Researcher: The target is a PPC domain-containing protein from Bdelloidea: MPLVMNTVSNMFSRKNKTKTSKRAPRQAPASTSLRCYPLRLGPGVELISTIHELMEDIGVQSLFILSCIGTLSQCTLNSRQLNKKEYDIISLSGTFDSESHNLMGSFADPQTGALIGGRVHSLTIHSTCELMLAEPLDCIFSRAFDARTGENELVVRRKLLTDP

The starting nanobody, numbered sequentially, is: QVQLQESGGGLVQAGGSLRLSCAASGNISLIIVMGWYRQAPGKERELVAGIRNSGKTKYADSVKGRFTISRDNAKNTVYLQMNSLKPEDTAVYYCAVQNLDFGSGDLDFGYWGQGTQVTVSS

Predicted complex (target, then binder):
Amino acid sequence: MPLVMNTVSNMFSRKNKTKTSKRAPRQAPASTSLRCYPLRLGPGVELISTIHELMEDIGVQSLFILSCIGTLSQCTLNSRQLNKKEYDIISLSGTFDSESHNLMGSFADPQTGALIGGRVHSLTIHSTCELMLAEPLDCIFSRAFDARTGENELVVRRKLLTDP
Amino acid sequence: QVQLQESGGGLVQAGGSLRLSCAASGNISLIIVMGWYRQAPGKERELVAGIRNSGKTKYADSVKGRFTISRDNAKNTVYLQMNSLKPEDTAVYYCAVQNLDFGSGDLDFGYWGQGTQVTVSS
């Protein structure tokens, strides 16, 4: 079968850009079912390393945070360290692949009421964290360099029959 | 309620070997960590070896190179192969298991076996 020869895709994208050519039908994005893991994390647990260890323990290669609430005692953000007091976890979102993670969050300062947010590199639970993780059953997350942004960015691919 | 059944303890001469087994049964959801602790008379219980569902292992310094932990996830069973045994290894050995029901910390074991005696004579 000549199905392995998909060099036509390059020609296809050039055709899509001109006013005088018929617009090709949009391909549907990959879709997936989810398997969810409801968890509670207790005092002193570091959230990111625990999720990576869990992924290895249960044999999953892709997760994202569906919801997360709780309290933290330490958190490392890009530009600051949250410590010396308990903060409320208002939001935490992001993805995990087998090698990396990318998390963003917002946290409430209990003394001022201010919201402090950013990219999260570590987060230690103060008393409790109610966490819902989601595994996309039909997709695999990874990272690849994207020249348009200059960073390693999320790649989502559909699982193949030979994938786990 | 998880139940743990230990076997394989006994009396052995120094330099000898024993293999401990522990099978988990009952209301098993997902066992994340299985391991062995020991307690000699008058001493505190100490970690001997642990193995995660991923296969990653951890050993006390005093047993590295002599003891090997392994697990059969299909049977929910953990094994401890103890070689080159010393009188200092004499203790009650306890199987411990952590399910996917996080309380706190790594290796926070929620279930314990009844213990099996290992005695190493000089």

Modeller: All structures and effects on binding here come from computation, not experiment.

Researcher: The first trial changes the binder with L30F, V33T and N53R. What happens?

Modeller: It scores below the starting design. In CDR2, the binder's Asn53 rests against target Asp57 and hydrogen-bonds to its backbone, while Leu30 and Val33 in CDR1 make no lasting contact. The variant has no reliable pose, so the cause is unclear, and the starting design remains the current lead.

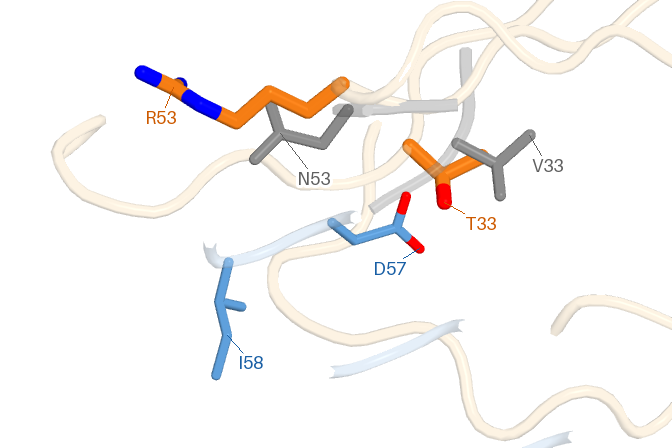
N53R and V33T are shown with target Asp57 and Ile58, with old side chains gray, new ones orange and target residues blue. These views use one predicted model apiece and draw its polar contacts as dashes; some don't hold up in repeat predictions, and the text doesn't count them.

Researcher: What about I32A, F102L and G103R?

Modeller: Predicted binding is reduced, and the binder cannot be placed with confidence. Its Ile32 lies against target Asp57, a contact the smaller alanine may lose. In CDR3, Phe102 and Gly103 only graze the target around Arg40, where another arginine could meet charge repulsion.

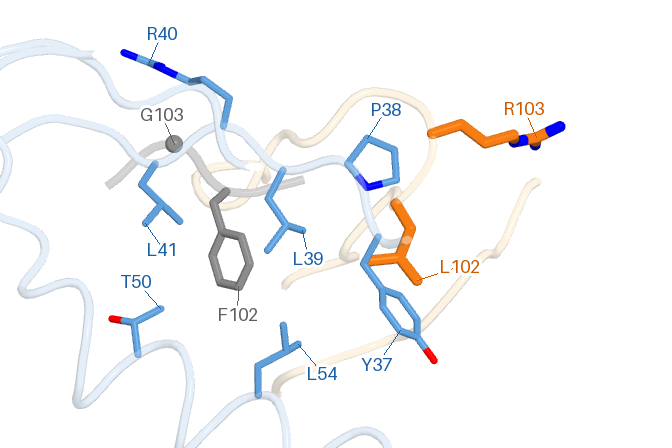
F102L and G103R are overlaid on the earlier pose, with target Tyr37 to Leu41, Thr50 and Leu54.

Researcher: And L100R, F102L and S104I, all in CDR3?

Modeller: The modelled interface deteriorates, leaving no dependable pose. Binder Leu100 sits against target Leu39, and a charged arginine is plausibly a poor partner for that nonpolar side chain. Phe102 and Ser104 only brush the target.

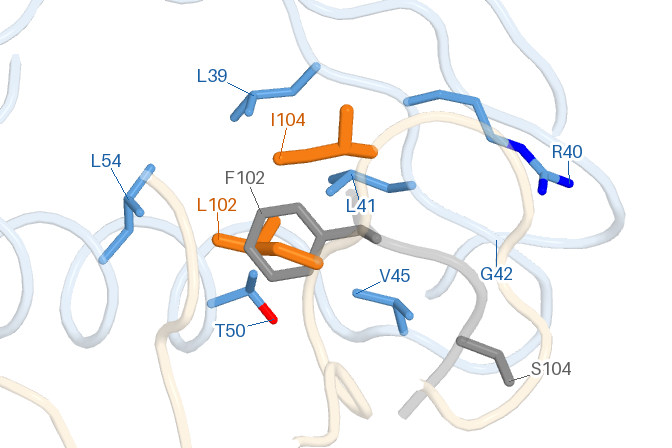
S104I and F102L are overlaid on the earlier pose, with target residues including Arg40, Leu41 and Val45.

Researcher: How does L30R with R52Y fare?

Modeller: It scores below the current lead, with its placement uncertain. Binder Arg52 forms salt bridges with Glu53 and Asp57 on a target helix, which neutral tyrosine cannot do. That seems a likelier cause than replacing Leu30, which has no stable contact.

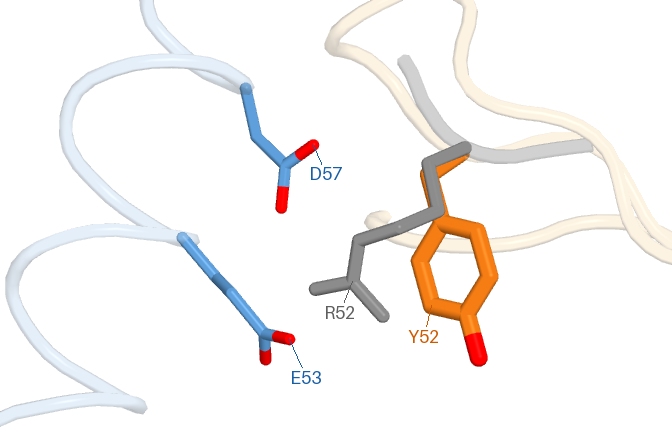
R52Y is overlaid on the earlier pose, with target Glu53 and Asp57.

Researcher: What do I32T and S54G do?

Modeller: The pair is expected to reduce affinity, and no clear pose emerges. Threonine offers target Asp57 less packing surface than binder Ile32 does. Binder Ser54 lies against target Glu56 and bonds through its backbone to Asp57; glycine removes the side chain and may loosen the loop.

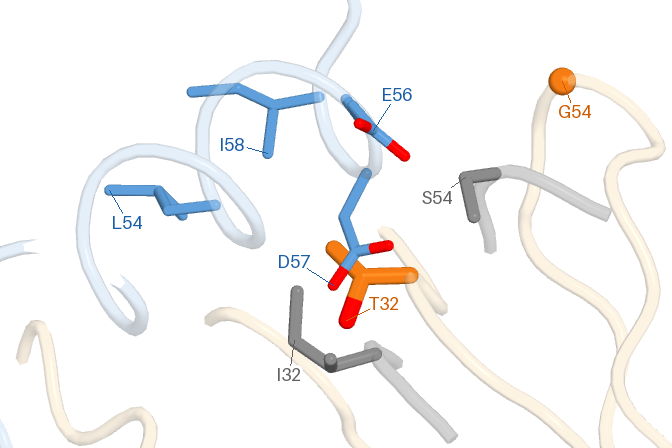
I32T and S54G appear with target Leu54, Glu56, Asp57 and Ile58.

Researcher: Next is N53Y with K56V.

Modeller: Predicted binding falls, and the pose is unresolved. Valine cannot keep the salt bridge from binder Lys56 to target Glu56, while tyrosine puts a bulky ring where Asn53 bonds to the backbone of target Asp57. Either could matter.

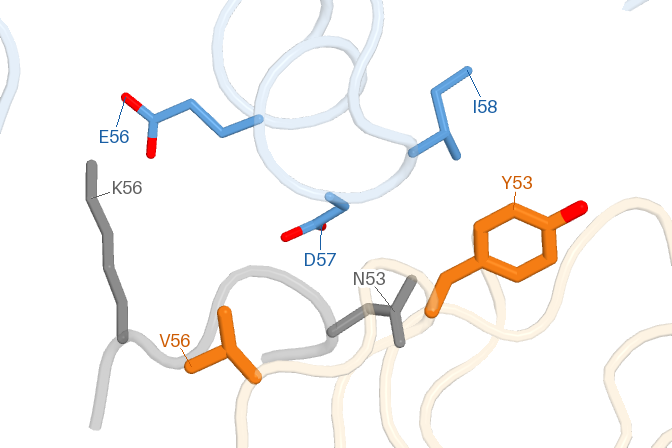
N53Y and K56V appear with target Glu56, Asp57 and Ile58.

Researcher: How about N53E and S54H?

Modeller: This variant scores below the current lead and has no trustworthy pose. Glutamate brings negative charge to a binder position touching target Asp57, so repulsion is a reasonable guess. Histidine also adds bulk where Ser54 meets target Glu56.

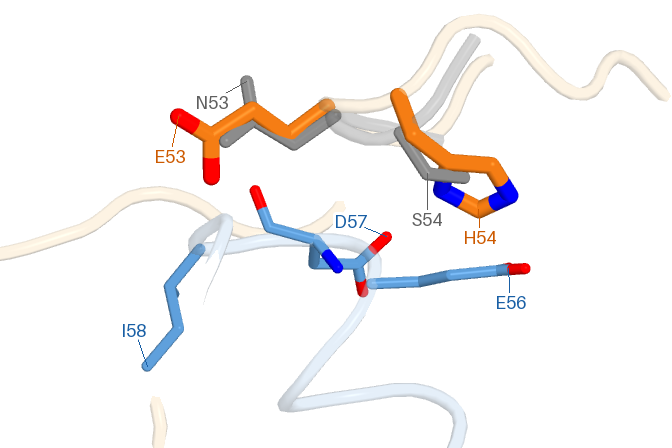
S54H and N53E appear with target Glu56, Asp57 and Ile58.

Researcher: Suppose N53Y is paired with K56S.

Modeller: The modelled interface deteriorates, again without a settled pose. Serine is polar but, like valine, cannot form a salt bridge with target Glu56. Both trials also replace binder Asn53 with tyrosine, so neither isolates the lysine's contribution.

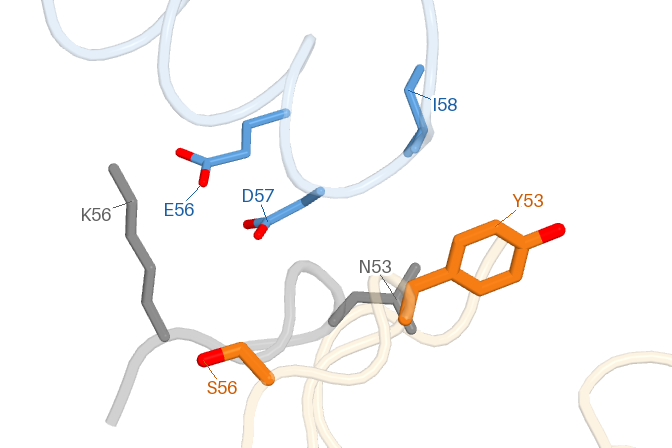
N53Y and K56S appear with target Glu56, Asp57 and Ile58.

Researcher: What comes of N53R with G103P?

Modeller: Predicted binding is improved, and this becomes the current lead. Binder Arg53 keeps asparagine's packing and hydrogen bond to the backbone of target Asp57, and its charge may suit the acidic helix. Pro103 loses glycine's faint contacts but could stiffen CDR3. The pose shifts, and binder Leu30 now meets target Ile58. N53R also appeared in the lower-scoring first trial, so its effect may depend on the accompanying changes, or the proline may supply the gain.

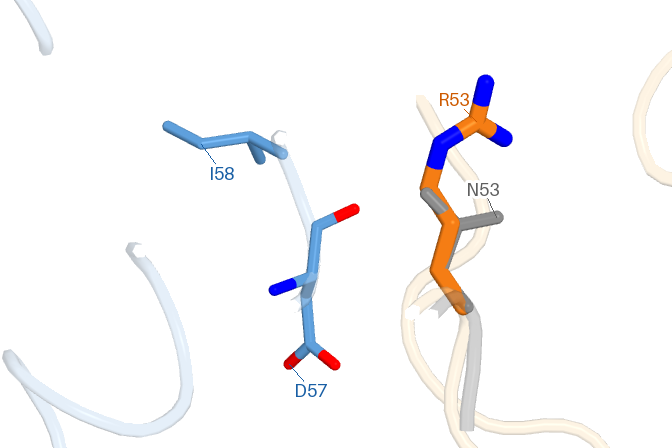
N53R appears with target Asp57 and Ile58.

Researcher: Building on that, what do S54N, L100W and S104L give?

Modeller: They score below the current lead, despite new contacts. Binder Asn54 hydrogen-bonds to target Glu56 and Asp57. Trp100 extends leucine's contact with target Leu39 to Tyr37 and Leu54. Leu104, replacing an unengaged serine, bonds backbone to backbone with target Arg40 and nestles against Leu41 and Leu54. But the binder moves, losing the packing of Leu30 on target Ile58 and of Arg52 on Asp57, which may outweigh the gains.

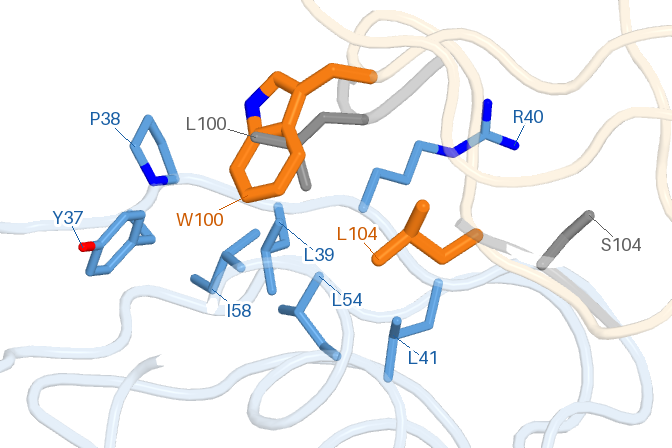
L100W and S104L appear with target Tyr37 to Leu41, Leu54 and Ile58.

Researcher: And S54R with P103N?

Modeller: Predicted binding is greatly reduced, with no credible pose. Arginine might seem suited to target Glu56 and Asp57, but it could crowd the spot where binder Ser54 sits close to the helix. Pro103 has no lasting contact, though replacing it may relax the loop.

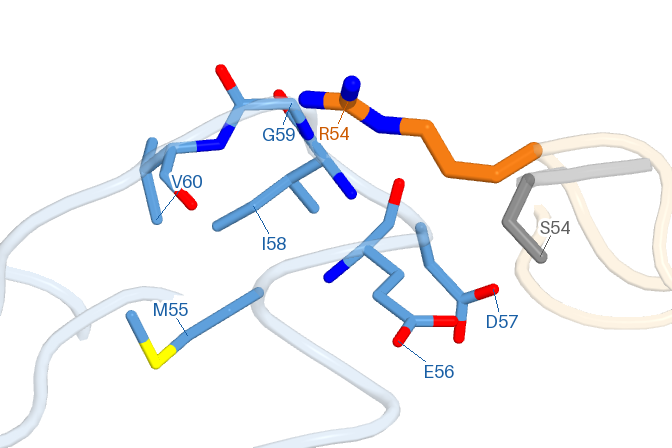
S54R is overlaid on the earlier pose, with target Met55 to Val60.

Researcher: What follows from R52P and R53K?

Modeller: The modelled interface deteriorates sharply, and the binder's position is undetermined. Proline removes the salt bridge from binder Arg52 to target Asp57 and may distort CDR2. Lysine keeps the charge of Arg53, though perhaps not its hydrogen bond to the target backbone.

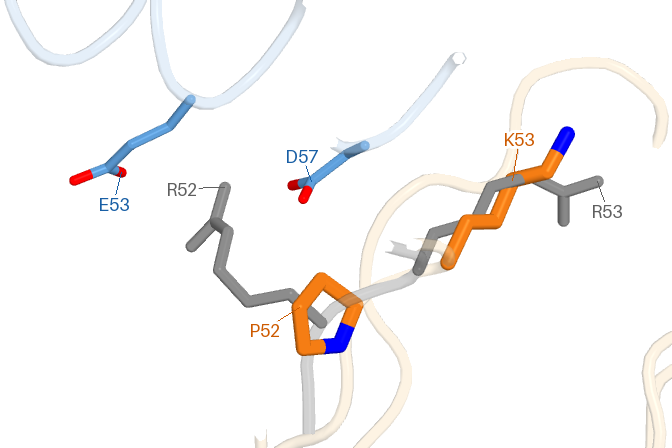
R52P and R53K appear with target Glu53 and Asp57.

Researcher: How do L100V, F102I and G105E compare?

Modeller: They score far below the current lead and yield no firm pose. Valine may be too short to reach target Leu39 as binder Leu100 does. Phe102 and Gly105 have no persistent contact here, so any effect of theirs might come through loop shape or added charge.

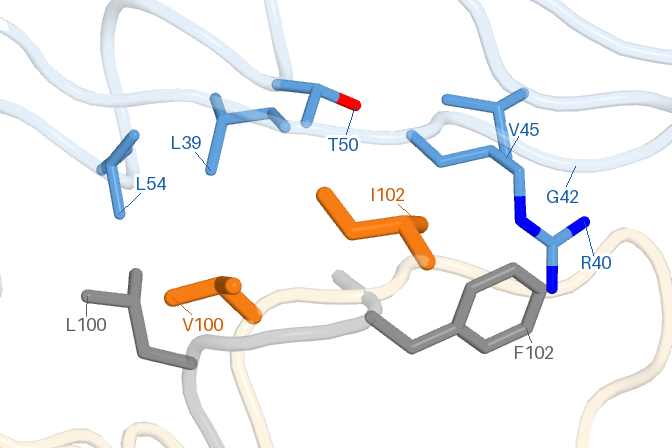
F102I and L100V are overlaid on the earlier pose, with target residues including Leu39, Arg40 and Leu54.

Researcher: What about L30I, P103I and S104T?

Modeller: Together they are expected to enhance affinity greatly, and the variant becomes the current lead. Where proline made no steady contact, binder Ile103 packs against target Leu41 and Leu54 and forms backbone hydrogen bonds with Arg40 and Gly42. Unlike proline, isoleucine has a backbone NH to donate, and its branched, nonpolar side chain suits an extended chain beside leucines.

As the pose shifts, binder Asp101 also bonds to the backbone of target Arg40, Phe102 settles on Gly42, and Leu100 reaches Leu54. Ile30 touches target Ile58 more lightly than leucine did, and Thr104 just skims Val45. The contacts point to Ile103, but no variant isolates it.

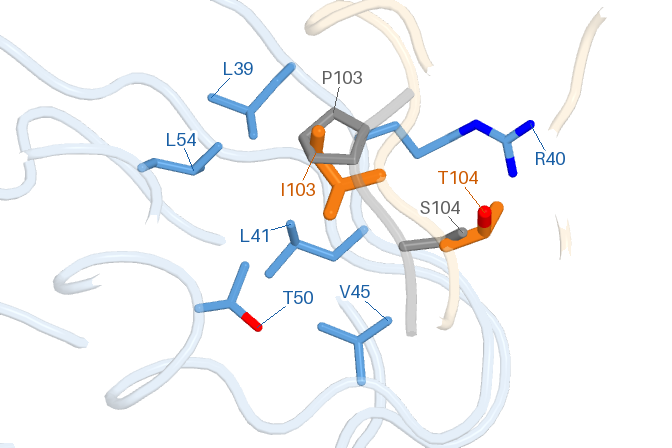
P103I and S104T appear with target Leu39, Arg40, Leu41, Val45, Thr50 and Leu54.

Researcher: From there, what do R52Y, L100V and F102V do?

Modeller: Predicted binding drops steeply, and no convincing pose remains. Tyrosine forfeits binder Arg52's salt bridges with target Glu53 and Asp57. The valines shrink Leu100, which lies against target Tyr37 and Leu54, and Phe102, which covers Arg40 and Gly42. Both parts of the interface probably suffer.

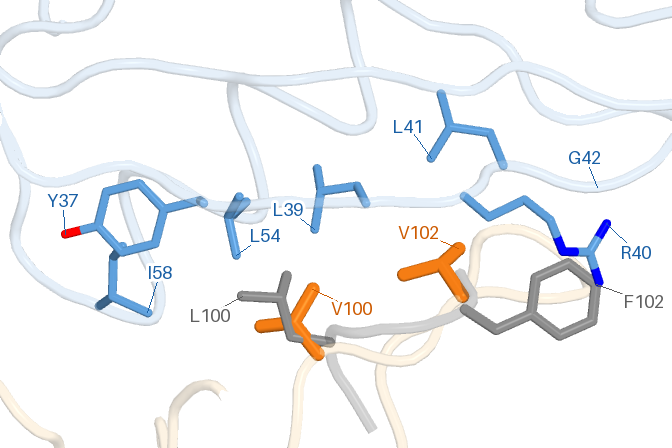
L100V and F102V appear with target residues including Tyr37, Arg40, Gly42 and Leu54.

Researcher: And S54H with F102Y?

Modeller: Predicted binding is essentially unchanged, so the current lead stays. Binder Tyr102 covers target Arg40 and Gly42 as phenylalanine does. His54 keeps the backbone bond to target Asp57 and trades serine's other hydrogen bond there for one to Glu53. Binder Arg52 loses its packing on Asp57, and Lys56 its salt bridge with target Glu56, so gains and losses may cancel.

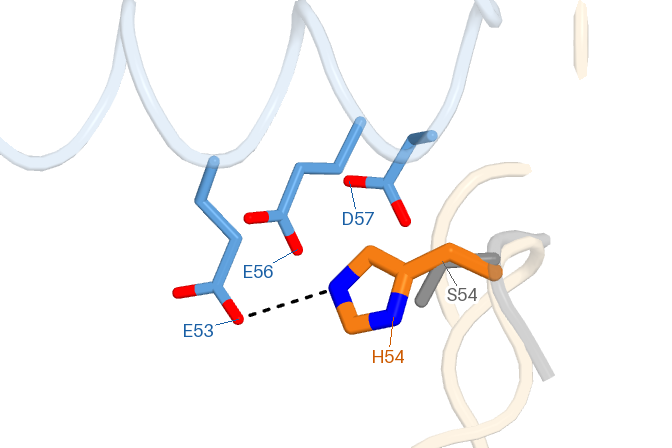
S54H appears with target Glu53, Glu56 and Asp57.

Researcher: What is the effect of R52K, D101Y and F102N?

Modeller: The variant scores far below the current lead, with no well-defined pose. Lysine keeps binder Arg52's charge but lacks the broad guanidinium group that spans target Glu53 and Asp57. Asn102 gives up the ring lying on target Arg40 and Gly42. Asp101 bonds to Arg40 through its backbone, so the contacts don't reveal tyrosine's effect.

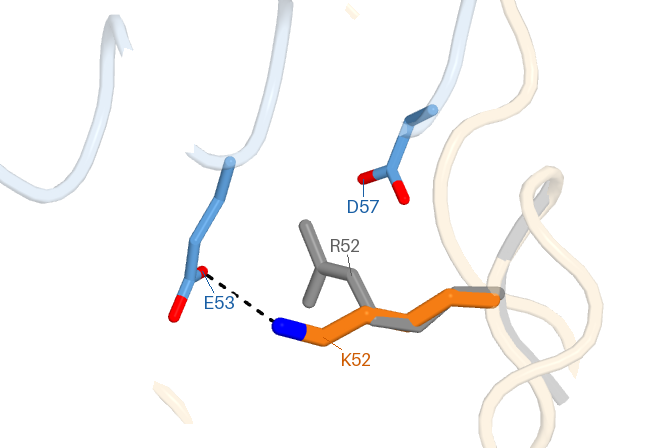
R52K appears with target Glu53 and Asp57.

Researcher: Which design comes out best overall?

Modeller: The one from trial 14. It carries L30I, N53R, G103I and S104T relative to the start, scores far above it, and has a confidently predicted interface: QVQLQESGGGLVQAGGSLRLSCAASGNISIIIVMGWYRQAPGKERELVAGIRRSGKTKYADSVKGRFTISRDNAKNTVYLQMNSLKPEDTAVYYCAVQNLDFITGDLDFGYWGQGTQVTVSS

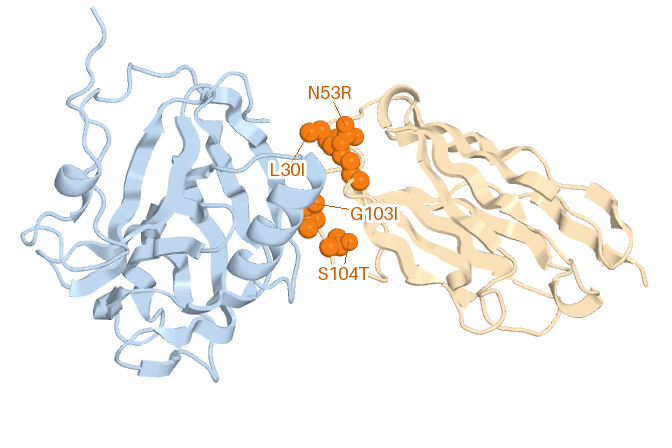
The final complex shows the target in pale blue, the binder in pale orange and the side chains that differ from the start as orange spheres.

Researcher: So what does this target want from a binder?

Modeller: The predictions favor engaging two neighboring surfaces, though every trial combines changes, so individual preferences are inferred. At the target's acidic helix, they favor binder Arg52 bridging Glu53 and Asp57, with Ile32 and Arg53 packed against Asp57. Binder Ser54 hydrogen-bonds there and Lys56 pairs with target Glu56, although a variant with His54 and without that salt bridge scores about as well.

Along the target's strand, they favor CDR3 backbone hydrogen bonds from positions 101 and 103 to Arg40, and from 103 to Gly42. Nonpolar side chains complete the fit: binder Leu100 against target Tyr37 and Leu54, Ile103 against Leu41 and Leu54, and phenylalanine or tyrosine at 102 over Arg40 and Gly42.

They disfavor variants that replace binder Arg52, shorten or charge Leu100, remove the ring at 102, or put an acid at 53, and added CDR3 bulk that comes at the expense of helix contacts. Binder Asp106 still lies near the like-charged target Glu53, a possible repulsion that remains untested.